# Design review: a nanobody against elongation factor 1-beta

The target is elongation factor 1-beta from Sulfurisphaera tokodaii.

Target sequence: MTDVLVVVKVFPESDEVNLDNLYEEIGKKLPAGYKLVRKETEPIAYGLKALIAYVQMPENVEGGTDTLEEIINSIQGVSHAEVVGITRLGF

Starting nanobody, numbered sequentially along the chain: QLQLVESGGGLVQAGGSMRLSCAASGSDGIEPWGWHRQAPGKQRELVAAIGVITTEYDDSVKGRFTISRDNTKNTVYLQMNSLKVEDTAVYYCARLDIPPGSPKMYWGQGTQVTVSS

Co-folded model of the target and the binder:
């Protein structure tokens, strides 16, 4: 089984969005076989921060990371989410 | 397309007060704002920033400047009190927008603030 680690940068709509709650909401909406493994925050500007979510998923999923992006972009409080890195996990 | 219009600059005596305004057109009112300034021969620096619930100030202006916003007018303000000669600069408002893709910063044209001794 070959998995990838996908790094998703998630831009909140405003500083009202609690990034810890957003991270939990992402975890609840992930499909079977996807695993939310790590979070970080990154300053954007003016005190607004992005959530950096690390998602482990199968490499061979049809459509690649598109489903992951669609799920995250659909969450209330998300302005925009984009994949910023993909790393193959070795066995 | 987002446009920013600044107003309120001018000449003021040291110790005086001045309020800058910056109105945005063509956008909603939830994006964060910043006021920046650039003195002659210096780099542009952040003065104050405001989100929906947070504010941030450069140490040199804390206690003297107050950033505020009026979401009904899509406008940000900078109230400047106890002005010093070293506050003389061109003041720029800026607004962060996050469209699909990369974040983009929109800038006003700047307004001159001159503090005389």
């Amino acid at each position: 089984m070959t998995d990838v680690l996908v790094v998703v940068k998630v831009f909140p709509e405003s500083d009202e969005v609690n990034l810890d709650n957003l991270y939990e909401e992402i975890g609840k909406k992930l499909p079977a076989g996807y695993k939310l493994v790590r979070k970080e925050t990154e300053p954007i500007a003016y005190g607004l921060k992005a959530l950096i979510a690390y998602v482990q998923m199968p490499e061979n999923v049809e459509g690649g990371t598109d489903t992951l992006e669609e799920i995250i972009n659909s969450i209330q409080g998300v302005s925009h989410a984009e994949v910023v890195g993909i790393t193959r996990l070795g066995f | 397309q987002l446009q920013l219009v600044e107003s309120g600059g001018g000449l003021v005596q040291a110790g005086g007060s001045m309020r800058l305004s910056c109105a945005a057109s063509g956008s909603d009112g939830i994006e964060p704002w910043g006021w920046h300034r650039q003195a002659p021969g210096k780099q542009r620096e952040l003065v104050a920033a405001i989100g929906v619930i947070t504010t941030e100030y450069d140490d040199s202006v804390k206690g003297r400047f107050t950033i505020s916003r009026d979401n009904t007018k899509n406008t940000v303000y900078l109230q400047m009190n106890s002005l010093k000669v070293e506050d003389t600069a061109v003041y720029y408002c800026a607004r962060l927008d996050i469209p699909p893709g990369s974040p983009k910063m929109y800038w006003g044209q700047g307004t001159q603030v001159t503090v005389s001794s």

Every structure and outcome here comes from prediction, and none from measurement.

## 1. W33F

The first mutant shrinks the binder's W33, a CDR1 residue that only grazes target Y46. The edit is predicted to be beneficial, and W33F is carried forward in the running best.

F33 is just as marginal to Y46, so the contacts do not explain the gain. The smaller ring may simply fit better within the nanobody.

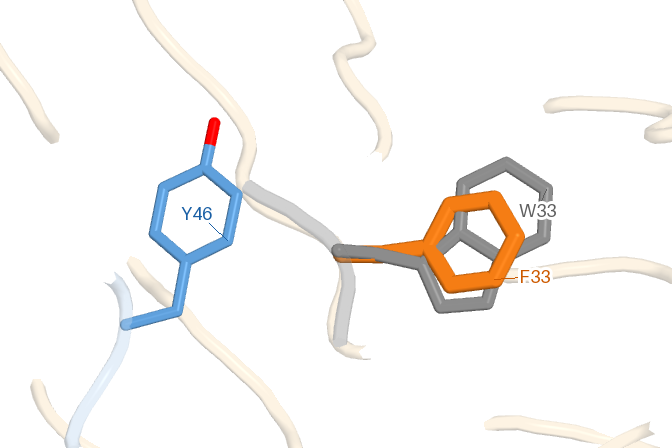
W33F beside target Y46, with the old side chain in gray, the new one in orange and the target residue in blue. Each close-up shows one of several predicted models, with close polar atoms joined by dashes; a bond that most other predictions lack is treated as absent in the text.

## 2. P32S/P100R

In the binder, P32 of CDR1 rests against target Y46 and L48, while P100 of CDR3 lightly brushes target H80. This mutant ranks worse than the running best and is dropped.

S32 keeps Y46 but loses L48, and R100 makes only slight contact with target S79. Binder L96 and I98 now reach L48, with I98 also trading target F11 for E13. A small polar serine plausibly suits the hydrophobic patch less well than a proline ring, although either edit could be responsible.

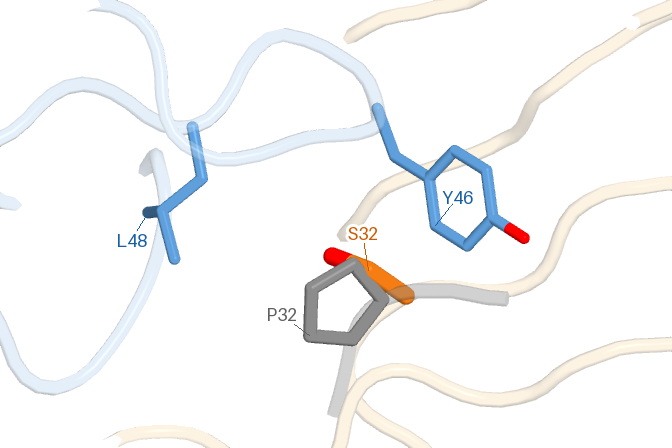
P32S, shown with target Y46 and L48.

## 3. E56Q

The binder's E56, in CDR2, lies at the fringe of target Y46 and G47. Replacing its acid with an amide is predicted to be neutral, so the running best keeps E56.

Q56 settles against Y46 and hydrogen-bonds to the G47 backbone, and binder I98 gains target L48. These additions bring no clear benefit, perhaps because a surface hydrogen bond largely replaces bonds to water.

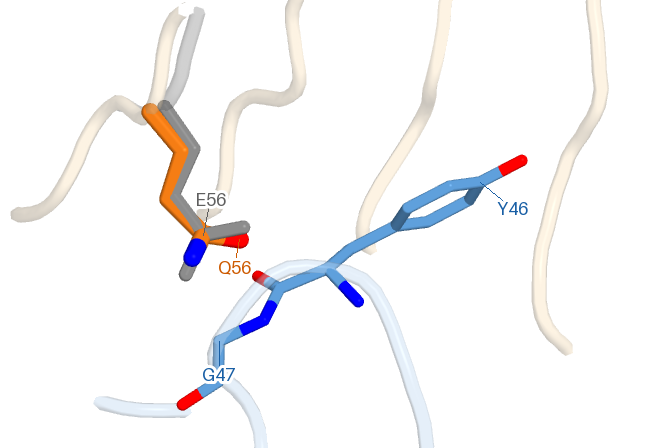
E56Q next to target Y46 and G47.

## 4. G101A

This edit adds a methyl group to G101 in the binder's CDR3, which has a backbone hydrogen bond with target H80. The mutant ranks about level with the running best and is not kept.

A101 loses the bond and scarcely meets H80. Nearby, binder P99 gains a backbone hydrogen bond with target S79, and binder I98 leaves target F11 to lie against L48 and S79. The loop appears to exchange one set of contacts for a comparable one.

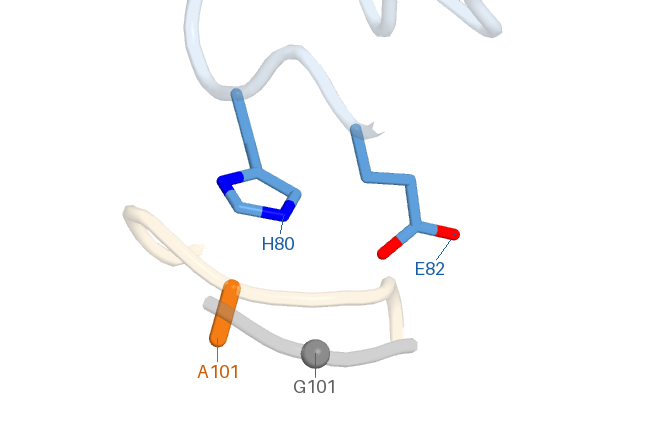
G101A with target H80 and E82.

## 5. T54F

T54, in the binder's CDR2, hydrogen-bonds to target D15 through both backbone and side chain. Phenylalanine here is predicted to be deleterious, and T54 stays.

F54 retains the backbone bond and leans on D15 and target Y46, but it has no hydroxyl to offer the carboxylate. Binder H36, L46 and L96 also lose their packing against Y46. The likely cost is a lost polar partner for D15, together with a bulky ring that disturbs the tyrosine's surroundings.

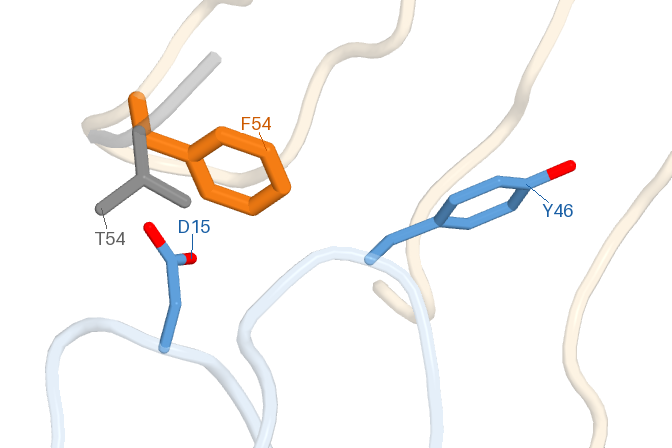
T54F alongside target D15 and Y46.

## 6. A49H/T54Y

Both edits enlarge residues in the binder's CDR2: A49, which sits against target Y46, and T54, the hydrogen-bonding partner of target D15. The mutant ranks far worse than the running best and is discarded.

The binder cannot be placed on the target with confidence, so no new contacts can be assigned. Histidine may crowd the space that alanine leaves for Y46, and tyrosine may repeat the trouble seen with F54. Their effects cannot be separated.

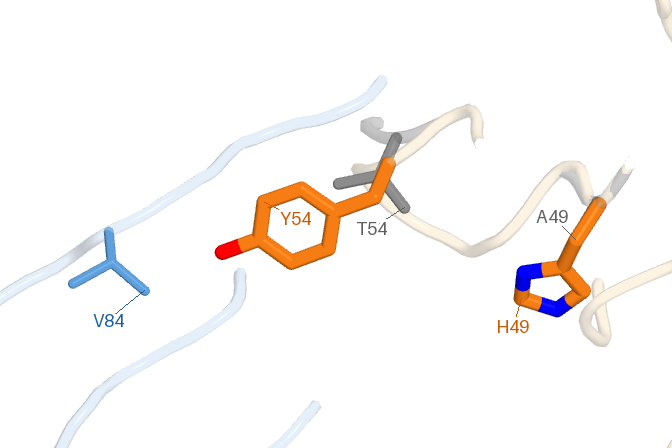
A49H/T54Y with target V84, the old binder laid onto the new pose.

## 7. M105L

M105, in the binder's CDR3, is among the side chains surrounding target Y46. With leucine in its place the design ranks better, and the running best becomes W33F/M105L.

L105 maintains the contact with Y46, while binder I98 picks up target L48. Branched and less flexible than methionine, leucine may offer the ring a better-defined hydrophobic surface. The L48 contact is a weaker explanation, since it also appears in neutral mutants.

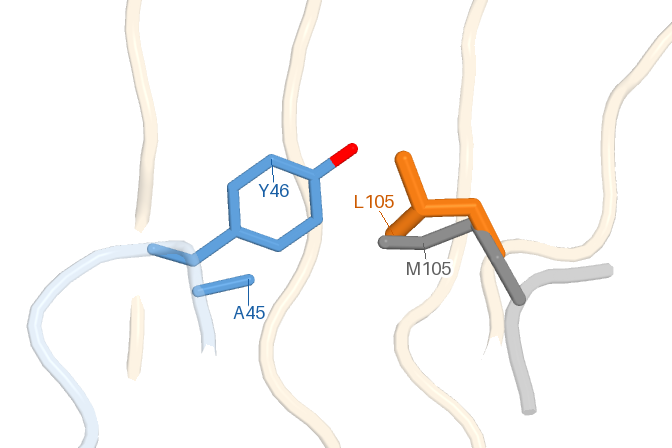
M105L near target A45 and Y46.

## 8. P32S/S102R

Binder P32, which contacts target Y46 and L48, changes here along with S102, a CDR3 residue with no consistent target partner. The pair is predicted to be deleterious, and neither edit is retained.

S32 again loses L48, and binder I98 loses it too. R102 finds no lasting partner. New hydrogen bonds elsewhere, from binder E56 to target G47 and binder G101 to target E82, apparently fail to compensate. Both mutants containing P32S rank worse, which implicates the loss of proline, though that edit is never tested alone.

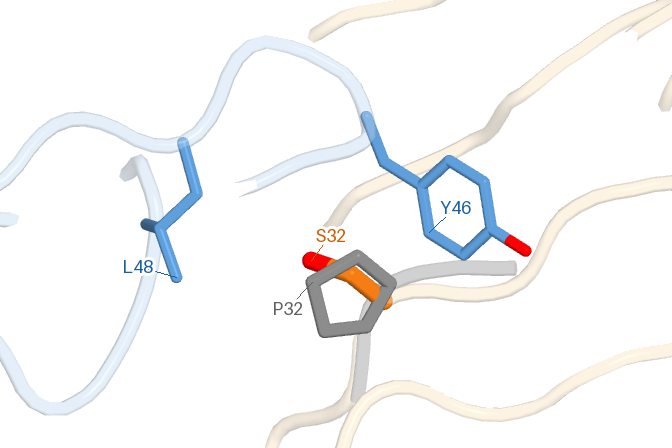
The P32S edit beside target Y46 and L48.

## 9. P99R

In the running best, P99 of CDR3 lies against target F11 and H80. Arginine leaves the ranking essentially unchanged and is not adopted.

R99 gives up F11 and keeps only a glancing contact with H80. Binder I98 gains a backbone hydrogen bond with H80, which may offset the lost packing.

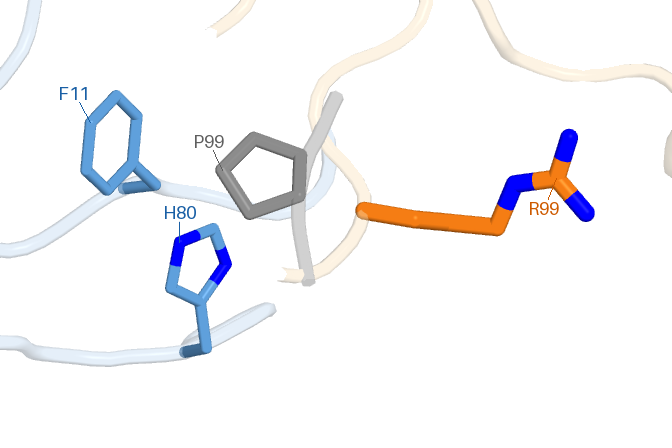
P99R with target F11 and H80.

## 10. D28I/E31G

These edits remove the acidic side chains of D28 and E31 in the binder's CDR1, neither of which steadily engages the target. The predicted effect is neutral, and the running best stands.

I28 and G31 are equally uninvolved. Elsewhere, binder I30 gains target S14, binder G101 bonds to target E82, and binder I98 loses target L48. The edited positions probably tolerate change because they lie outside the contact surface.

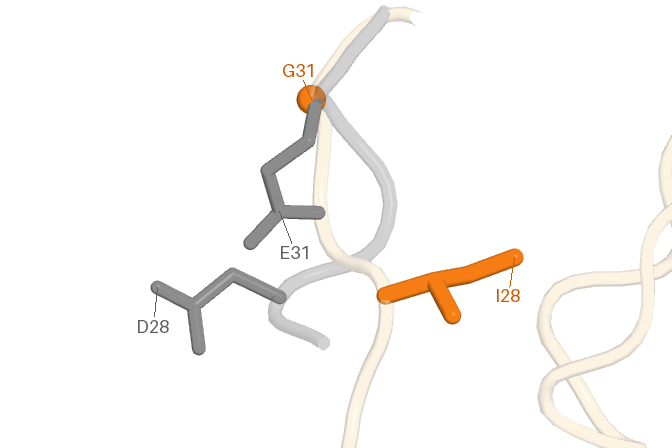
D28I/E31G with the old binder laid onto the new pose and no target residue near enough to draw.

## 11. I30R/P103G

The binder's I30, in CDR1, only skims target E13 and S14, while its P103, in CDR3, rests on target F11 and I44. Together the edits are predicted to be beneficial, and both join W33F/M105L in the running best.

R30 lies along E13 and S14 and forms a salt bridge with E13. G103 has no persistent target contact, and binder L96 loses target Y46. A positive side chain plausibly suits the acidic target loop from E13 to E16, while glycine may let CDR3 relax. Neither edit can be credited alone.

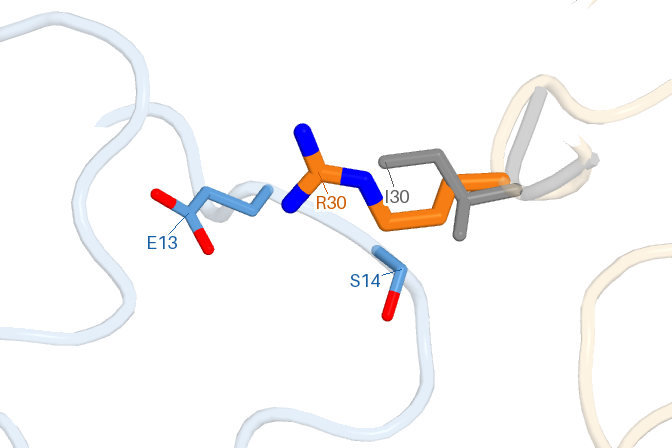
I30R beside target E13 and S14.

## 12. E31G/T55I

Neither E31 in the binder's CDR1 nor T55 in its CDR2 has a regular partner on the target. This mutant ranks about the same as the running best and is set aside.

The new residues also stay out of contact. Binder V52 and T54 add packing against target S14 and D15, respectively, while R30 loses its salt bridge to target E13. Either these shifts balance, or that bridge is not decisive by itself.

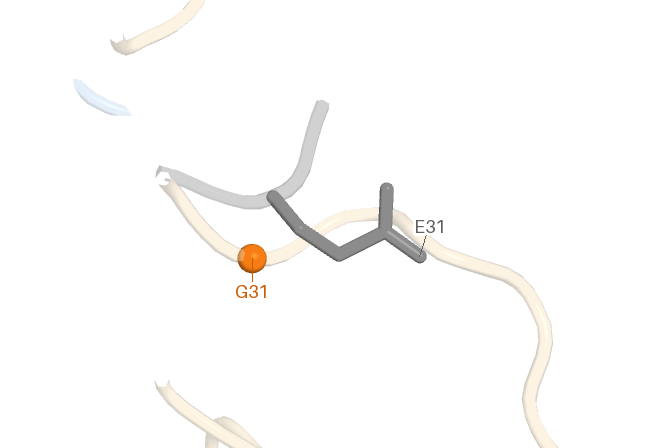
E31G, with no target residue close enough to be shown.

## 13. P99R

P99R is now applied to a running best that includes I30R/P103G. Here binder P99 contacts target F11 and H80 and also has a backbone hydrogen bond with target S79. The edit is predicted to be deleterious, so proline remains.

R99 retains only a faint contact with H80. Binder R30 switches its salt bridge from target E13 to E16, and binder L96 gains target Y46 and L48. The contrast with mutant 9 suggests that P99 matters more once it holds the S79 bond and binder P103 no longer covers F11.

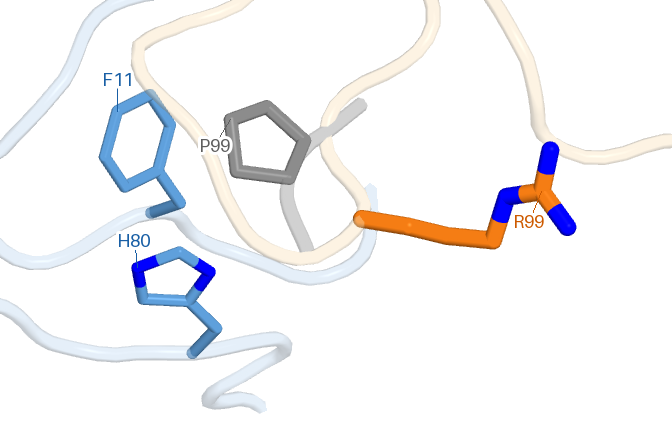
The P99R edit near target F11 and H80.

## 14. P99H

Histidine replaces the same binder proline, the partner of target F11, S79 and H80. The mutant ranks worse, leaving the running best unchanged.

H99 just reaches S79, without the backbone bond or the packing on F11 and H80. Binder L96 gains target Y46 and L48, while binder I98 trades L48 for target E13. Since arginine and histidine both do worse in this background, proline's compact ring and constrained backbone are probably what the site favors.

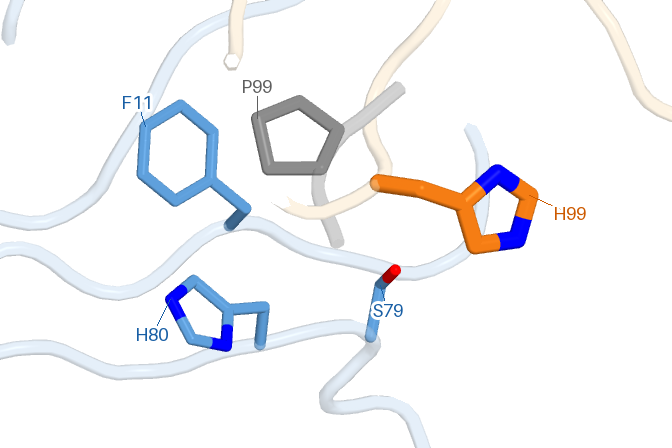
P99H with target F11, S79 and H80.

## The final design

The overall best is I30R/W33F/P103G/M105L. It ranks far better than the starting nanobody, and its predicted interface is moderately confident.

Final sequence: QLQLVESGGGLVQAGGSMRLSCAASGSDGREPFGWHRQAPGKQRELVAAIGVITTEYDDSVKGRFTISRDNTKNTVYLQMNSLKVEDTAVYYCARLDIPPGSGKLYWGQGTQVTVSS

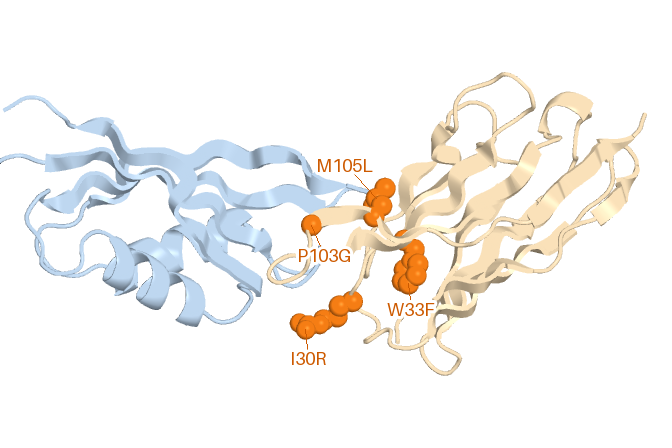
The whole final complex, with the target in pale blue, the binder in pale orange and side chains that differ from the start as orange spheres.

## What this target wants from a binder

The predictions favor a snug, largely hydrophobic seat for target Y46, formed by binder P32, H36, L46, A49 and L105, with framework H36 supplying a hydrogen bond. Leucine is preferred to methionine at 105, and phenylalanine to tryptophan at nearby 33.

Along the target's acidic loop, they favor backbone hydrogen bonds from binder V52, I53 and T54 to D15, with a small hydroxyl-bearing side chain at 54. Arginine at binder position 30, beside target E13, is favored in combination with G103. In CDR3, nonpolar L96 and I98 cover target I44, A45 and L48, while P99 meets target F11, S79 and H80, with P100 also against H80.

The predictions argue against aromatic residues at binder position 54 and against replacing P99 once I30R/P103G is present. Serine at 32 and a bulky residue at 49 also look unfavorable, though only paired edits support this. The edits tried at 28, 31, 55, 56 and 101 offer no predicted gain, even when they add contacts.